Scientist: The target is an archaeal DUF2283 domain-containing protein, from a family named for its unknown function; this may be one domain of it. What does the site look like, and what sits on it?

Target sequence: MDVKTKIYYDKDYDQLLISQKQENEKIKHNFMFDDFTISLTGSGKIVAIEVFSASEYLDEMGINSKTLENIQSAEIIIEPKRDFIFIGFMIHSNLITKEGQIRVPLATLPRDYIKA
Starting binder, a 71-residue helical minibinder: QASEAAREIAERLVRRYIFFGLLPPEEAREVLTELEKELGGFDFKEGGREVRRNFARVAEQVRDRYLAQPR

Structure prediction before any mutation:
Amino acid sequence: MDVKTKIYYDKDYDQLLISQKQENEKIKHNFMFDDFTISLTGSGKIVAIEVFSASEYLDEMGINSKTLENIQSAEIIIEPKRDFIFIGFMIHSNLITKEGQIRVPLATLPRDYIKA
Amino acid sequence: QASEAAREIAERLVRRYIFFGLLPPEEAREVLTELEKELGGFDFKEGGREVRRNFARVAEQVRDRYLAQPR
Repeated sequence: MDVKTKIYYDKDYDQLLISQKQENEKIKHNFMFDDFTISLTGSGKIVAIEVFSASEYLDEMGINSKTLENIQSAEIIIEPKRDFIFIGFMIHSNLITKEGQIRVPLATLPRDYIKA
Repeated sequence: QASEAAREIAERLVRRYIFFGLLPPEEAREVLTELEKELGGFDFKEGGREVRRNFARVAEQVRDRYLAQPR
């Protein structure tokens, strides 16, 4: 059973939240890097991303407040790389799709995640 | 007096965190109280990006306190 990606933009705080967390998973760590926080399970799986000042942070990727205020759905891909975690997301808004990415250096992650 | 906005902000955050499964529902009252206390005085419209970063740090710290506690 697939868990649908949940996405919410709060225009008052300029905060974007994206989650694929399943009900049977428990968050063990939240880790803030730059203008975003990632949520990890006990196994080190990233299941949620919270972006603060989202329209300012994502503007360089073409994701502005108009896009964020009209989100219909989103998809997220999380791929571990040698030196960082690649977090790619697609936001479907008003018949257009915008793409963004966040790279989280492994040196900034909790030690449990790196060694798992 | 004390900013009603801080309470409103904290309530929205808690509802959103519970909806996304980032905070257990049984912790809602305690987290709401702590967030309101910690977020009092923040001016989101005037403070810009740095204020929002400090807010995010506080919200992360509050959540982590309650995620680590046994219940």

Colleague: The site is mostly strands and loops. It has an acidic patch around target Asp10, Asp12 and Asp14 with Tyr13 beside it, greasy spots at Leu17, Ile27, Met32 and Phe52, and scattered charges such as Lys21 and Glu50. The binder meets it with helices 1 and 3. Every structure and binding effect we discuss is computed from predicted models; none is measured. Each round is compared with the parent, the best design so far.

Scientist: Round 1 pairs Arg53 to Gly with Ala56 to Gly, both on helix 3. Arg53 packs against target Met32 and salt-bridges Asp35; Ala56 packs against Met32 and Phe52. Which direction does binding move?

Colleague: Downward, by prediction, so the parent stays. The model gives no reliable placement for either glycine. Likely the loss of side chains, one of them charged, costs contact, and glycine also loosens helices.

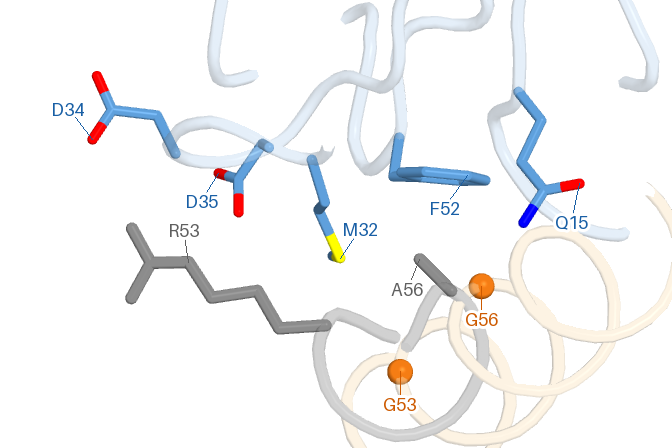
Arg53 to Gly and Ala56 to Gly near target Met32, Asp35 and Phe52, with old side chains gray, new ones orange and target residues blue. In every panel, a dashed line is a polar contact in that particular model; the text counts only contacts that most of the models share.

Scientist: Round 2 joins Tyr17 to Phe on helix 1 and Arg63 to Ala on helix 3. Tyr17 packs on and hydrogen-bonds to target Glu50, which Arg63 salt-bridges. Will the pair let the binder engage the target more strongly?

Colleague: No, about as strongly, according to the prediction; the parent stays. The new contacts can't be read with confidence. Perhaps the polar links to Glu50 contribute little in this starting pose.

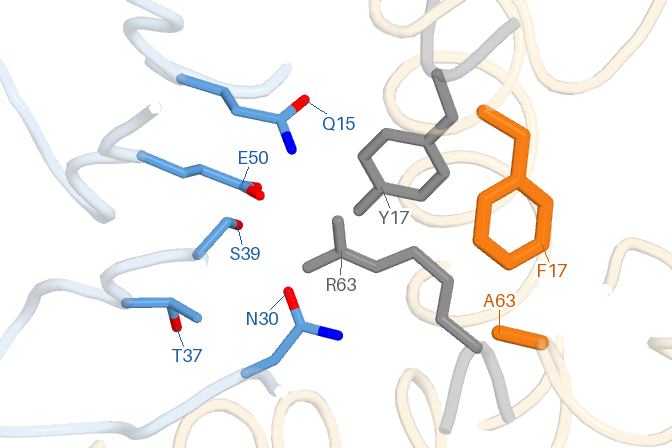
Tyr17 to Phe and Arg63 to Ala, drawn with target Glu50, Asn30 and Gln15.

Scientist: Round 3 makes Arg16 to Lys on helix 1 and Arg63 to Tyr. Arg16 packs on target Tyr8, Asp10 and Leu17, salt-bridges Asp10 and hydrogen-bonds to Gln15. Arg63 still pairs with Glu50. Which way does predicted affinity shift?

Colleague: Downward; affinity is expected to drop, and the parent stays. Neither new side chain has a trustworthy position. Lysine keeps the charge but has fewer hydrogen-bonding groups, which may matter among so many partners, though the pair can't be separated.

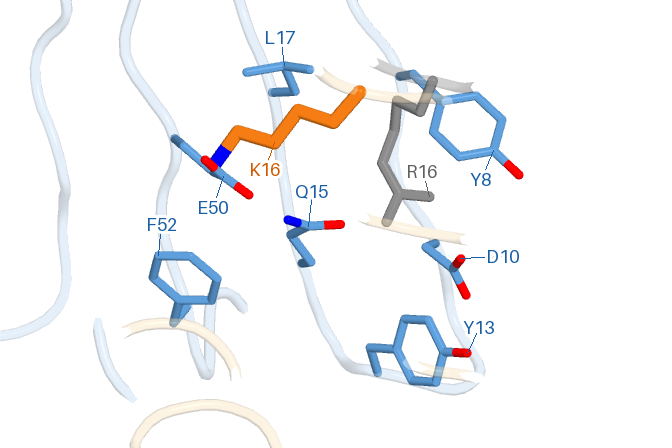
Arg16 to Lys, the variant laid onto the earlier design's pose, with target Tyr8, Asp10, Gln15 and Leu17.

Scientist: Round 4 brings Ile9 to Lys on helix 1 and Leu22 to Gln in the following loop. Ile9 packs on target Tyr13; Leu22 packs on Leu17 and Ile27. Which direction does binding move?

Colleague: Downward in the predictions; the parent stays. No dependable contacts emerge for the replacements. A plausible reason is that polar side chains suit these greasy contacts poorly.

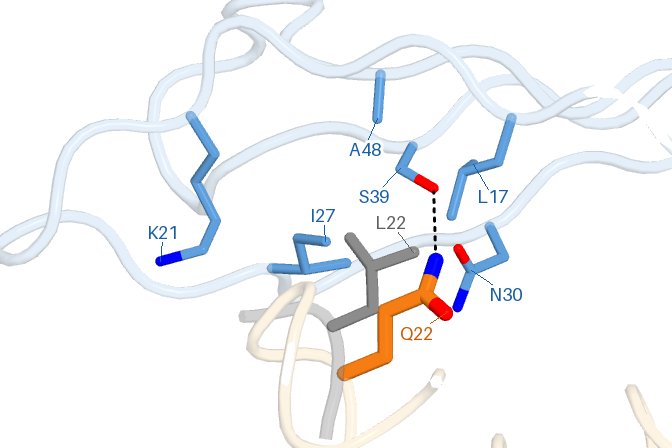
Leu22 to Gln, with target Leu17, Ile27 and Lys21.

Scientist: Round 5 tries Ile9 to Arg with Gly21 to Glu. Ile9 packs on target Tyr13, and the backbone of Gly21, in the loop, hydrogen-bonds to Lys21. Does the binder engage more strongly?

Colleague: No, less strongly, as modelled; the parent stays. The new contacts are unresolved. Glutamate could in principle attract Lys21, so charge alone doesn't explain the result; a bulkier residue may disturb the glycine's loop.

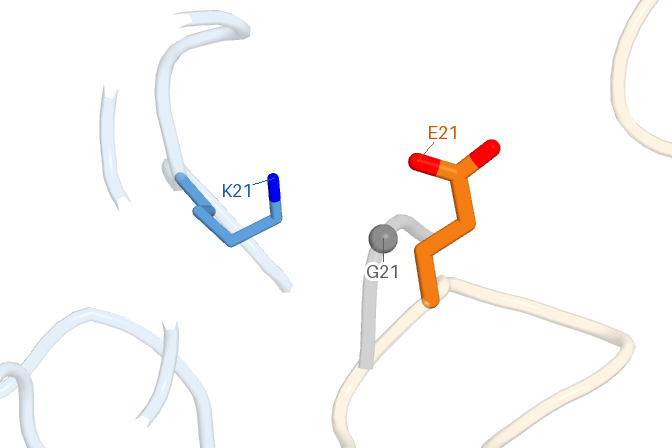
Gly21 to Glu beside target Lys21.

Scientist: Round 6 is a single replacement, Tyr17 to Leu. The tyrosine packs on and hydrogen-bonds to target Glu50. How should affinity shift?

Colleague: Downward; a drop is predicted, and the parent stays. Leucine's own contacts are uncertain. Losing the hydroxyl can't be the whole story, since phenylalanine came out about level in round 2; the missing aromatic ring may matter more.

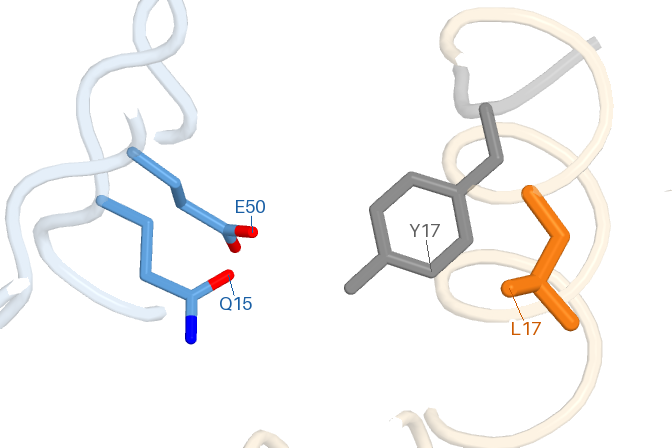
Tyr17 to Leu, with target Glu50 and Gln15.

Scientist: Round 7 combines Phe20 to Met on helix 1 and Asp64 to Val on helix 3. Phe20 packs on target Lys6, Ile7, Tyr8, Leu17 and Ser19; Asp64 hydrogen-bonds to Asn30. Which direction does binding move?

Colleague: Upward, by prediction, and this design becomes the parent. Met20 packs on Lys6, Ile7, Leu17, Ile18 and Ser19, and its backbone hydrogen-bonds to Ser19. Val64 only grazes Asn30. The pose shifts, costing Leu22 its packing on Leu17 and Ile27. Flexible methionine may fit the strands better, but the credit is shared.

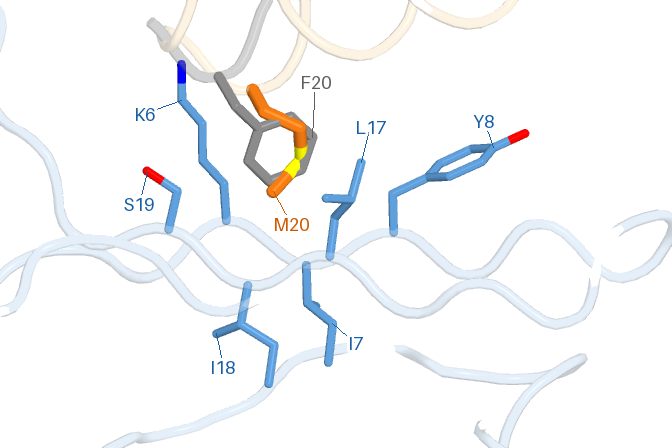
Phe20 to Met, with target Lys6, Ile7, Tyr8, Leu17, Ile18 and Ser19.

Scientist: Round 8 pairs Tyr17 to Phe with Leu67 to Phe, near the end of helix 3. In the new parent, Tyr17 packs on target Leu17 and hydrogen-bonds to Glu50, while Leu67 lightly brushes Ile27 and Asn30. Is engagement stronger?

Colleague: No, much less strong in the prediction; the parent stays. The model doesn't settle where either phenylalanine goes. The larger ring at 67 may crowd its surroundings, but the contacts can't confirm that.

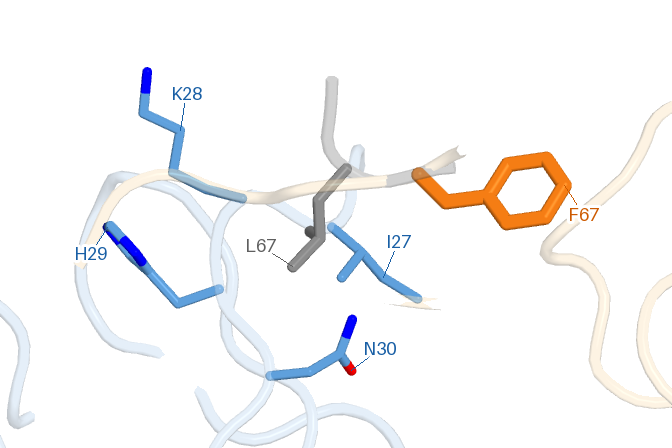
Leu67 to Phe, the variant laid onto the earlier design's pose, with target Ile27, Lys28, His29 and Asn30.

Scientist: Round 9 changes Arg12 to Ser on helix 1 and Glu60 to Leu on helix 3. Arg12 salt-bridges target Asp10 and Asp12 and packs on Tyr13; Glu60 packs on Met32. Where does affinity go?

Colleague: Downward; affinity is predicted to fall, so the parent stays. Ser12 makes only slight contact with Asp10 and Tyr13. Leu60 still packs on Met32, and Arg63 gains a hydrogen bond to Ser39. The lost positive charge beside two aspartates is the likelier cost.

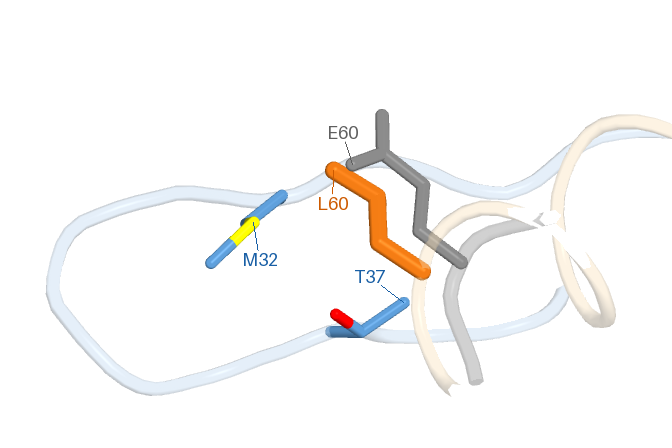
Glu60 to Leu, with target Met32 and Thr37.

Scientist: Round 10 has Pro24 to Glu in the loop and Arg52 to Leu on helix 3. Pro24 has no steady target contact; Arg52 packs on target Tyr13 and Asp14 and salt-bridges Asp14. Which direction does binding move?

Colleague: Upward, and by a large margin in the predictions; this is the new parent. Glu24 salt-bridges Lys21, and Leu52 packs on Tyr13. Leu13 also reaches Tyr13, Arg16 packs on Asp10, and Leu22 packs on Glu50. A new charge pair and a greasy contact with Tyr13 plausibly both help, but their shares are unknown.

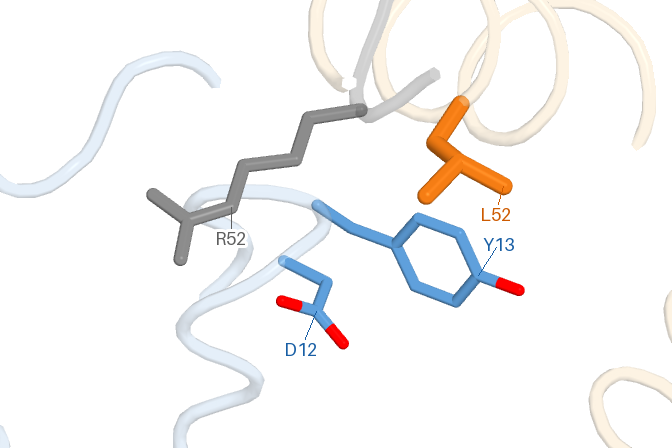
Arg52 to Leu, the old binder laid onto the new pose, with target Asp12 and Tyr13.

Scientist: Round 11 takes Leu22 to Gln and Arg53 to Leu. Leu22 packs on target Leu17 and Glu50; Arg53 packs on Tyr13 and Asp14. Does the binder hold on more strongly?

Colleague: No, far less strongly, as computed; the parent stays. Neither replacement has a clear modelled contact. Removing positive charge near Asp14 is a likely cost, with glutamine a poorer partner for Leu17.

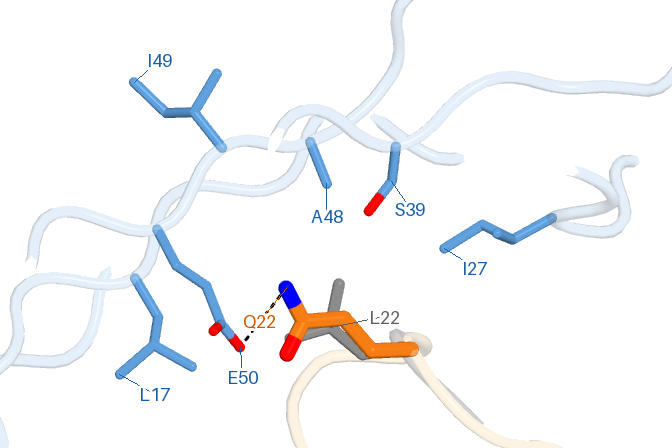
Leu22 to Gln, with target Leu17, Ile27 and Glu50.

Scientist: Round 12 tests position 24 alone: Glu24 to Met. The glutamate salt-bridges target Lys21. How does affinity shift?

Colleague: Downward; the prediction is weaker binding, and the parent stays. Met24 hardly meets Lys21. An uncharged side chain can't replace the salt bridge, the probable reason.

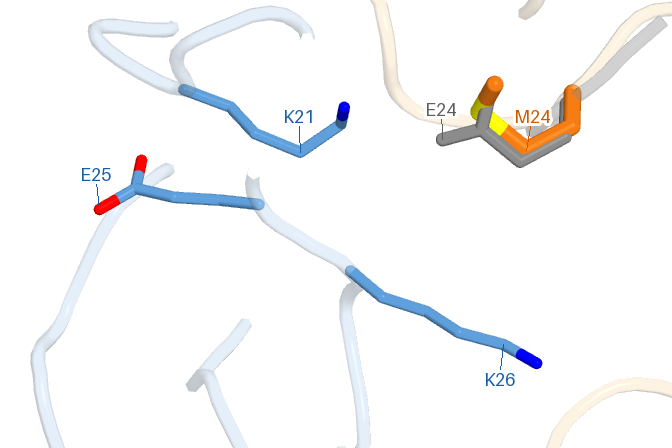
Glu24 to Met, with target Lys21, Glu25 and Lys26.

Scientist: Round 13 is Phe55 to Leu on helix 3, alone. Phe55 has no steady target contact in this parent. Which direction does binding move?

Colleague: Upward, by prediction, and the design becomes the parent. Leu55 packs on Tyr13, Leu52 adds packing on Asp12, and Arg53 now hydrogen-bonds to Ser55 and packs on Glu56. Arg16 loses its packing on Asp10, and Arg53 its packing on Tyr13. The smaller side chain probably lets the helix settle better.

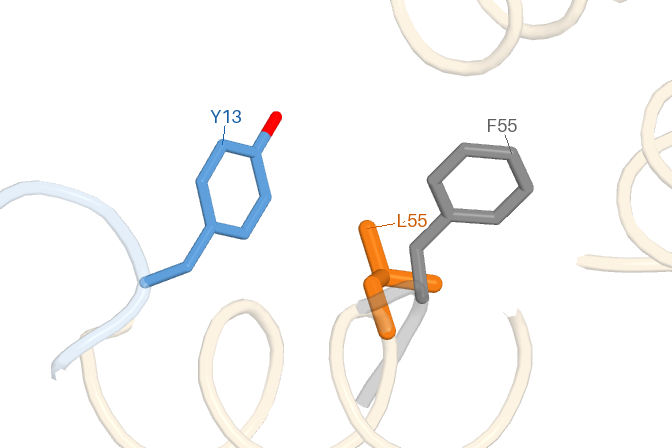
Phe55 to Leu beside target Tyr13.

Scientist: Round 14 joins Glu60 to Ile and Arg63 to Lys. Glu60 packs on target Met32, Thr37 and Phe52 and hydrogen-bonds to Thr37, despite the like charge of nearby Glu50. Arg63 hydrogen-bonds to Asn30 and salt-bridges Glu50. Is engagement stronger?

Colleague: No, far weaker in the prediction; the parent stays. Ile60 keeps Met32 and Thr37 but not Phe52 or the hydrogen bond. Lys63 keeps only Asn30. Leu22 gains Ile27, while Arg53 loses its links to Asp14 and Ser55. Fewer polar links likely explain the drop.

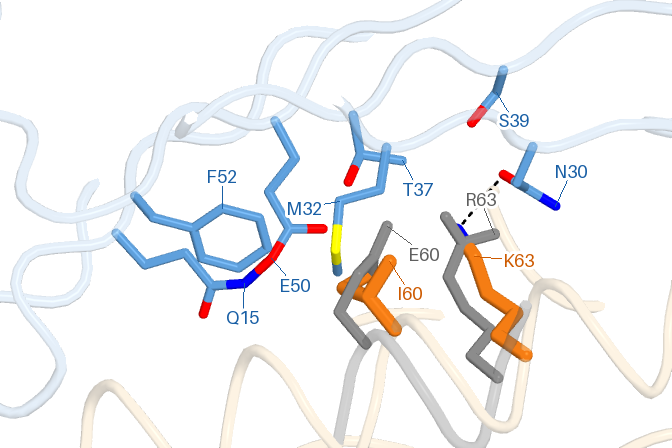
Glu60 to Ile and Arg63 to Lys, with target Asn30, Met32, Thr37, Glu50 and Phe52.

Scientist: Round 15 pairs Arg12 to Leu with Arg63 to Tyr. Arg12 salt-bridges target Asp10 and Asp12 and packs on Asp12 and Tyr13; Arg63 holds Asn30 and Glu50. Where does affinity head?

Colleague: Downward, with a large predicted drop; the parent stays. Leu12 just grazes Tyr13, and Tyr63 packs on Asn30. Arg53 loses Ser55 and Glu56. Two positive charges facing acids are gone, a likely joint cause.

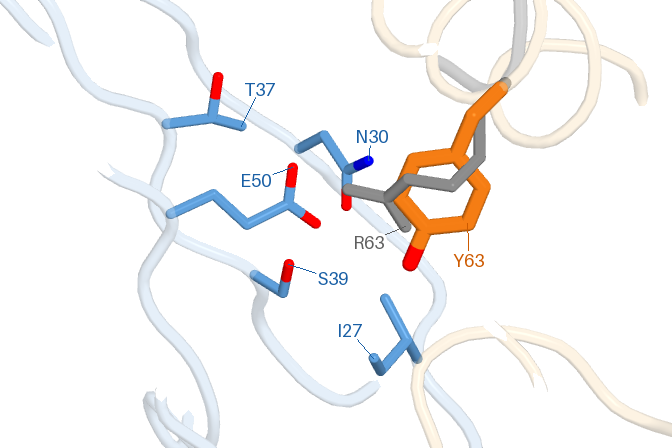
Arg63 to Tyr, with target Asn30 and Glu50.

Scientist: Round 16 makes Leu22 to Gly and Glu27 to Tyr, the latter on helix 2. Leu22 packs on target Glu50; Glu27 has only a faint touch on Lys26. Which direction does binding move?

Colleague: Downward, and steeply, in the predictions; the parent stays. The new contacts remain unclear. Glycine offers no side chain to pack, a likely part of the loss.

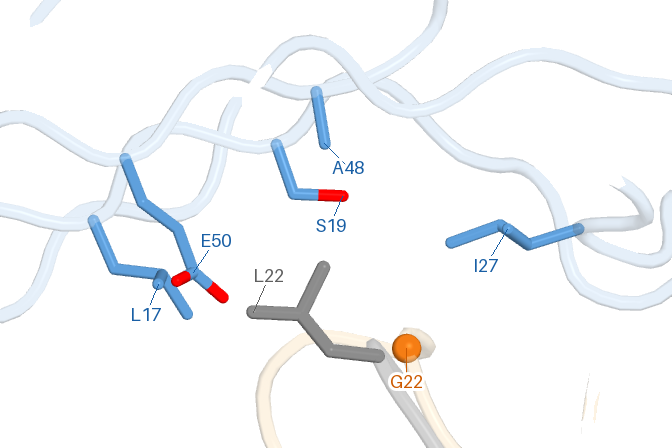
Leu22 to Gly, with target Leu17, Ile27 and Glu50.

Scientist: Round 17 combines Arg12 to Leu with Leu55 to Phe. Arg12 again holds target Asp10, Asp12 and Tyr13; Leu55 packs on Tyr13. Does the binder engage more strongly?

Colleague: No, less strongly, by prediction; the parent stays. Leu12 scarcely meets Tyr13, and Phe55 has no steady contact. Arg16 regains Asp10 and Arg53 regains Tyr13, but Arg53 loses Ser55 and Glu56. Losing charge at 12 and the leucine fit at 55 probably both count.

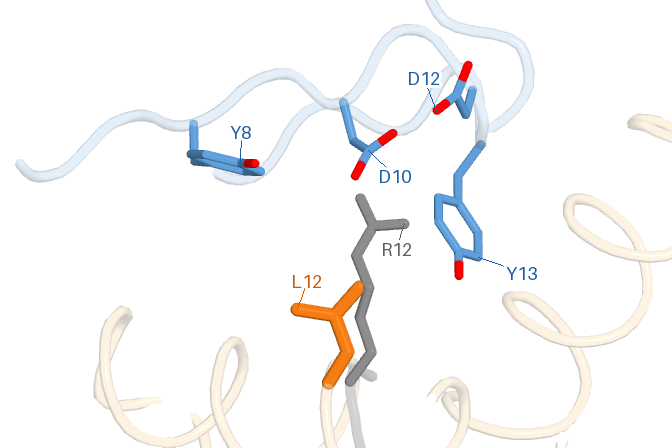
Arg12 to Leu, with target Asp10, Asp12 and Tyr13.

Scientist: Which design stands best overall, and what does this target want?

Colleague: The round 13 design, predicted to bind far better than the start. It carries Met20, Glu24, Leu52, Leu55 and Val64.

Final binder: QASEAAREIAERLVRRYIFMGLLEPEEAREVLTELEKELGGFDFKEGGREVLRNLARVAEQVRVRYLAQPR

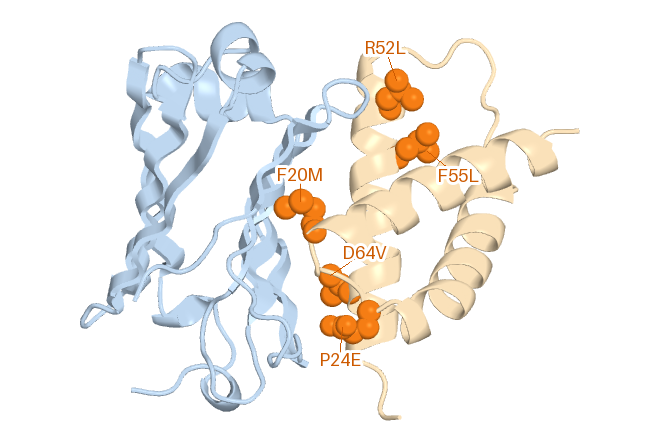
The whole final complex, target pale blue and binder pale orange, with side chains that differ from the start as orange spheres.

Scientist: And the lessons, position by position?

Colleague: The predictions favor positive charge facing the target's acids: Arg12 toward Asp10 and Asp12, Arg16 toward Asp10, Arg53 toward Asp14 and Glu56, and Arg63 toward Glu50. Replacements there mostly lose, though always in pairs, and Arg63 to Ala came out level in round 2, before the pose shifted.

Around Tyr13, they favor medium-sized greasy side chains. Leucine at 55 beats phenylalanine on its own; Leu52 arrived with Glu24, so its share is uncertain. Met20 suits the strand residues from Lys6 to Ser19, with credit shared with Val64. Leu22 looks worth keeping, since glutamine and glycine both fail there, again in pairs.

Position 24 wants a negative charge for Lys21: glutamate beats methionine directly. Position 17 favors tyrosine over leucine, while phenylalanine remains unclear. Glu60 is best left alone, as its hydrogen bond to Thr37 seems to outweigh nearby Glu50.

What to avoid, then, is stripping arginines from the acidic patch, putting polar or missing side chains at 22, and adding glycines to helix 3.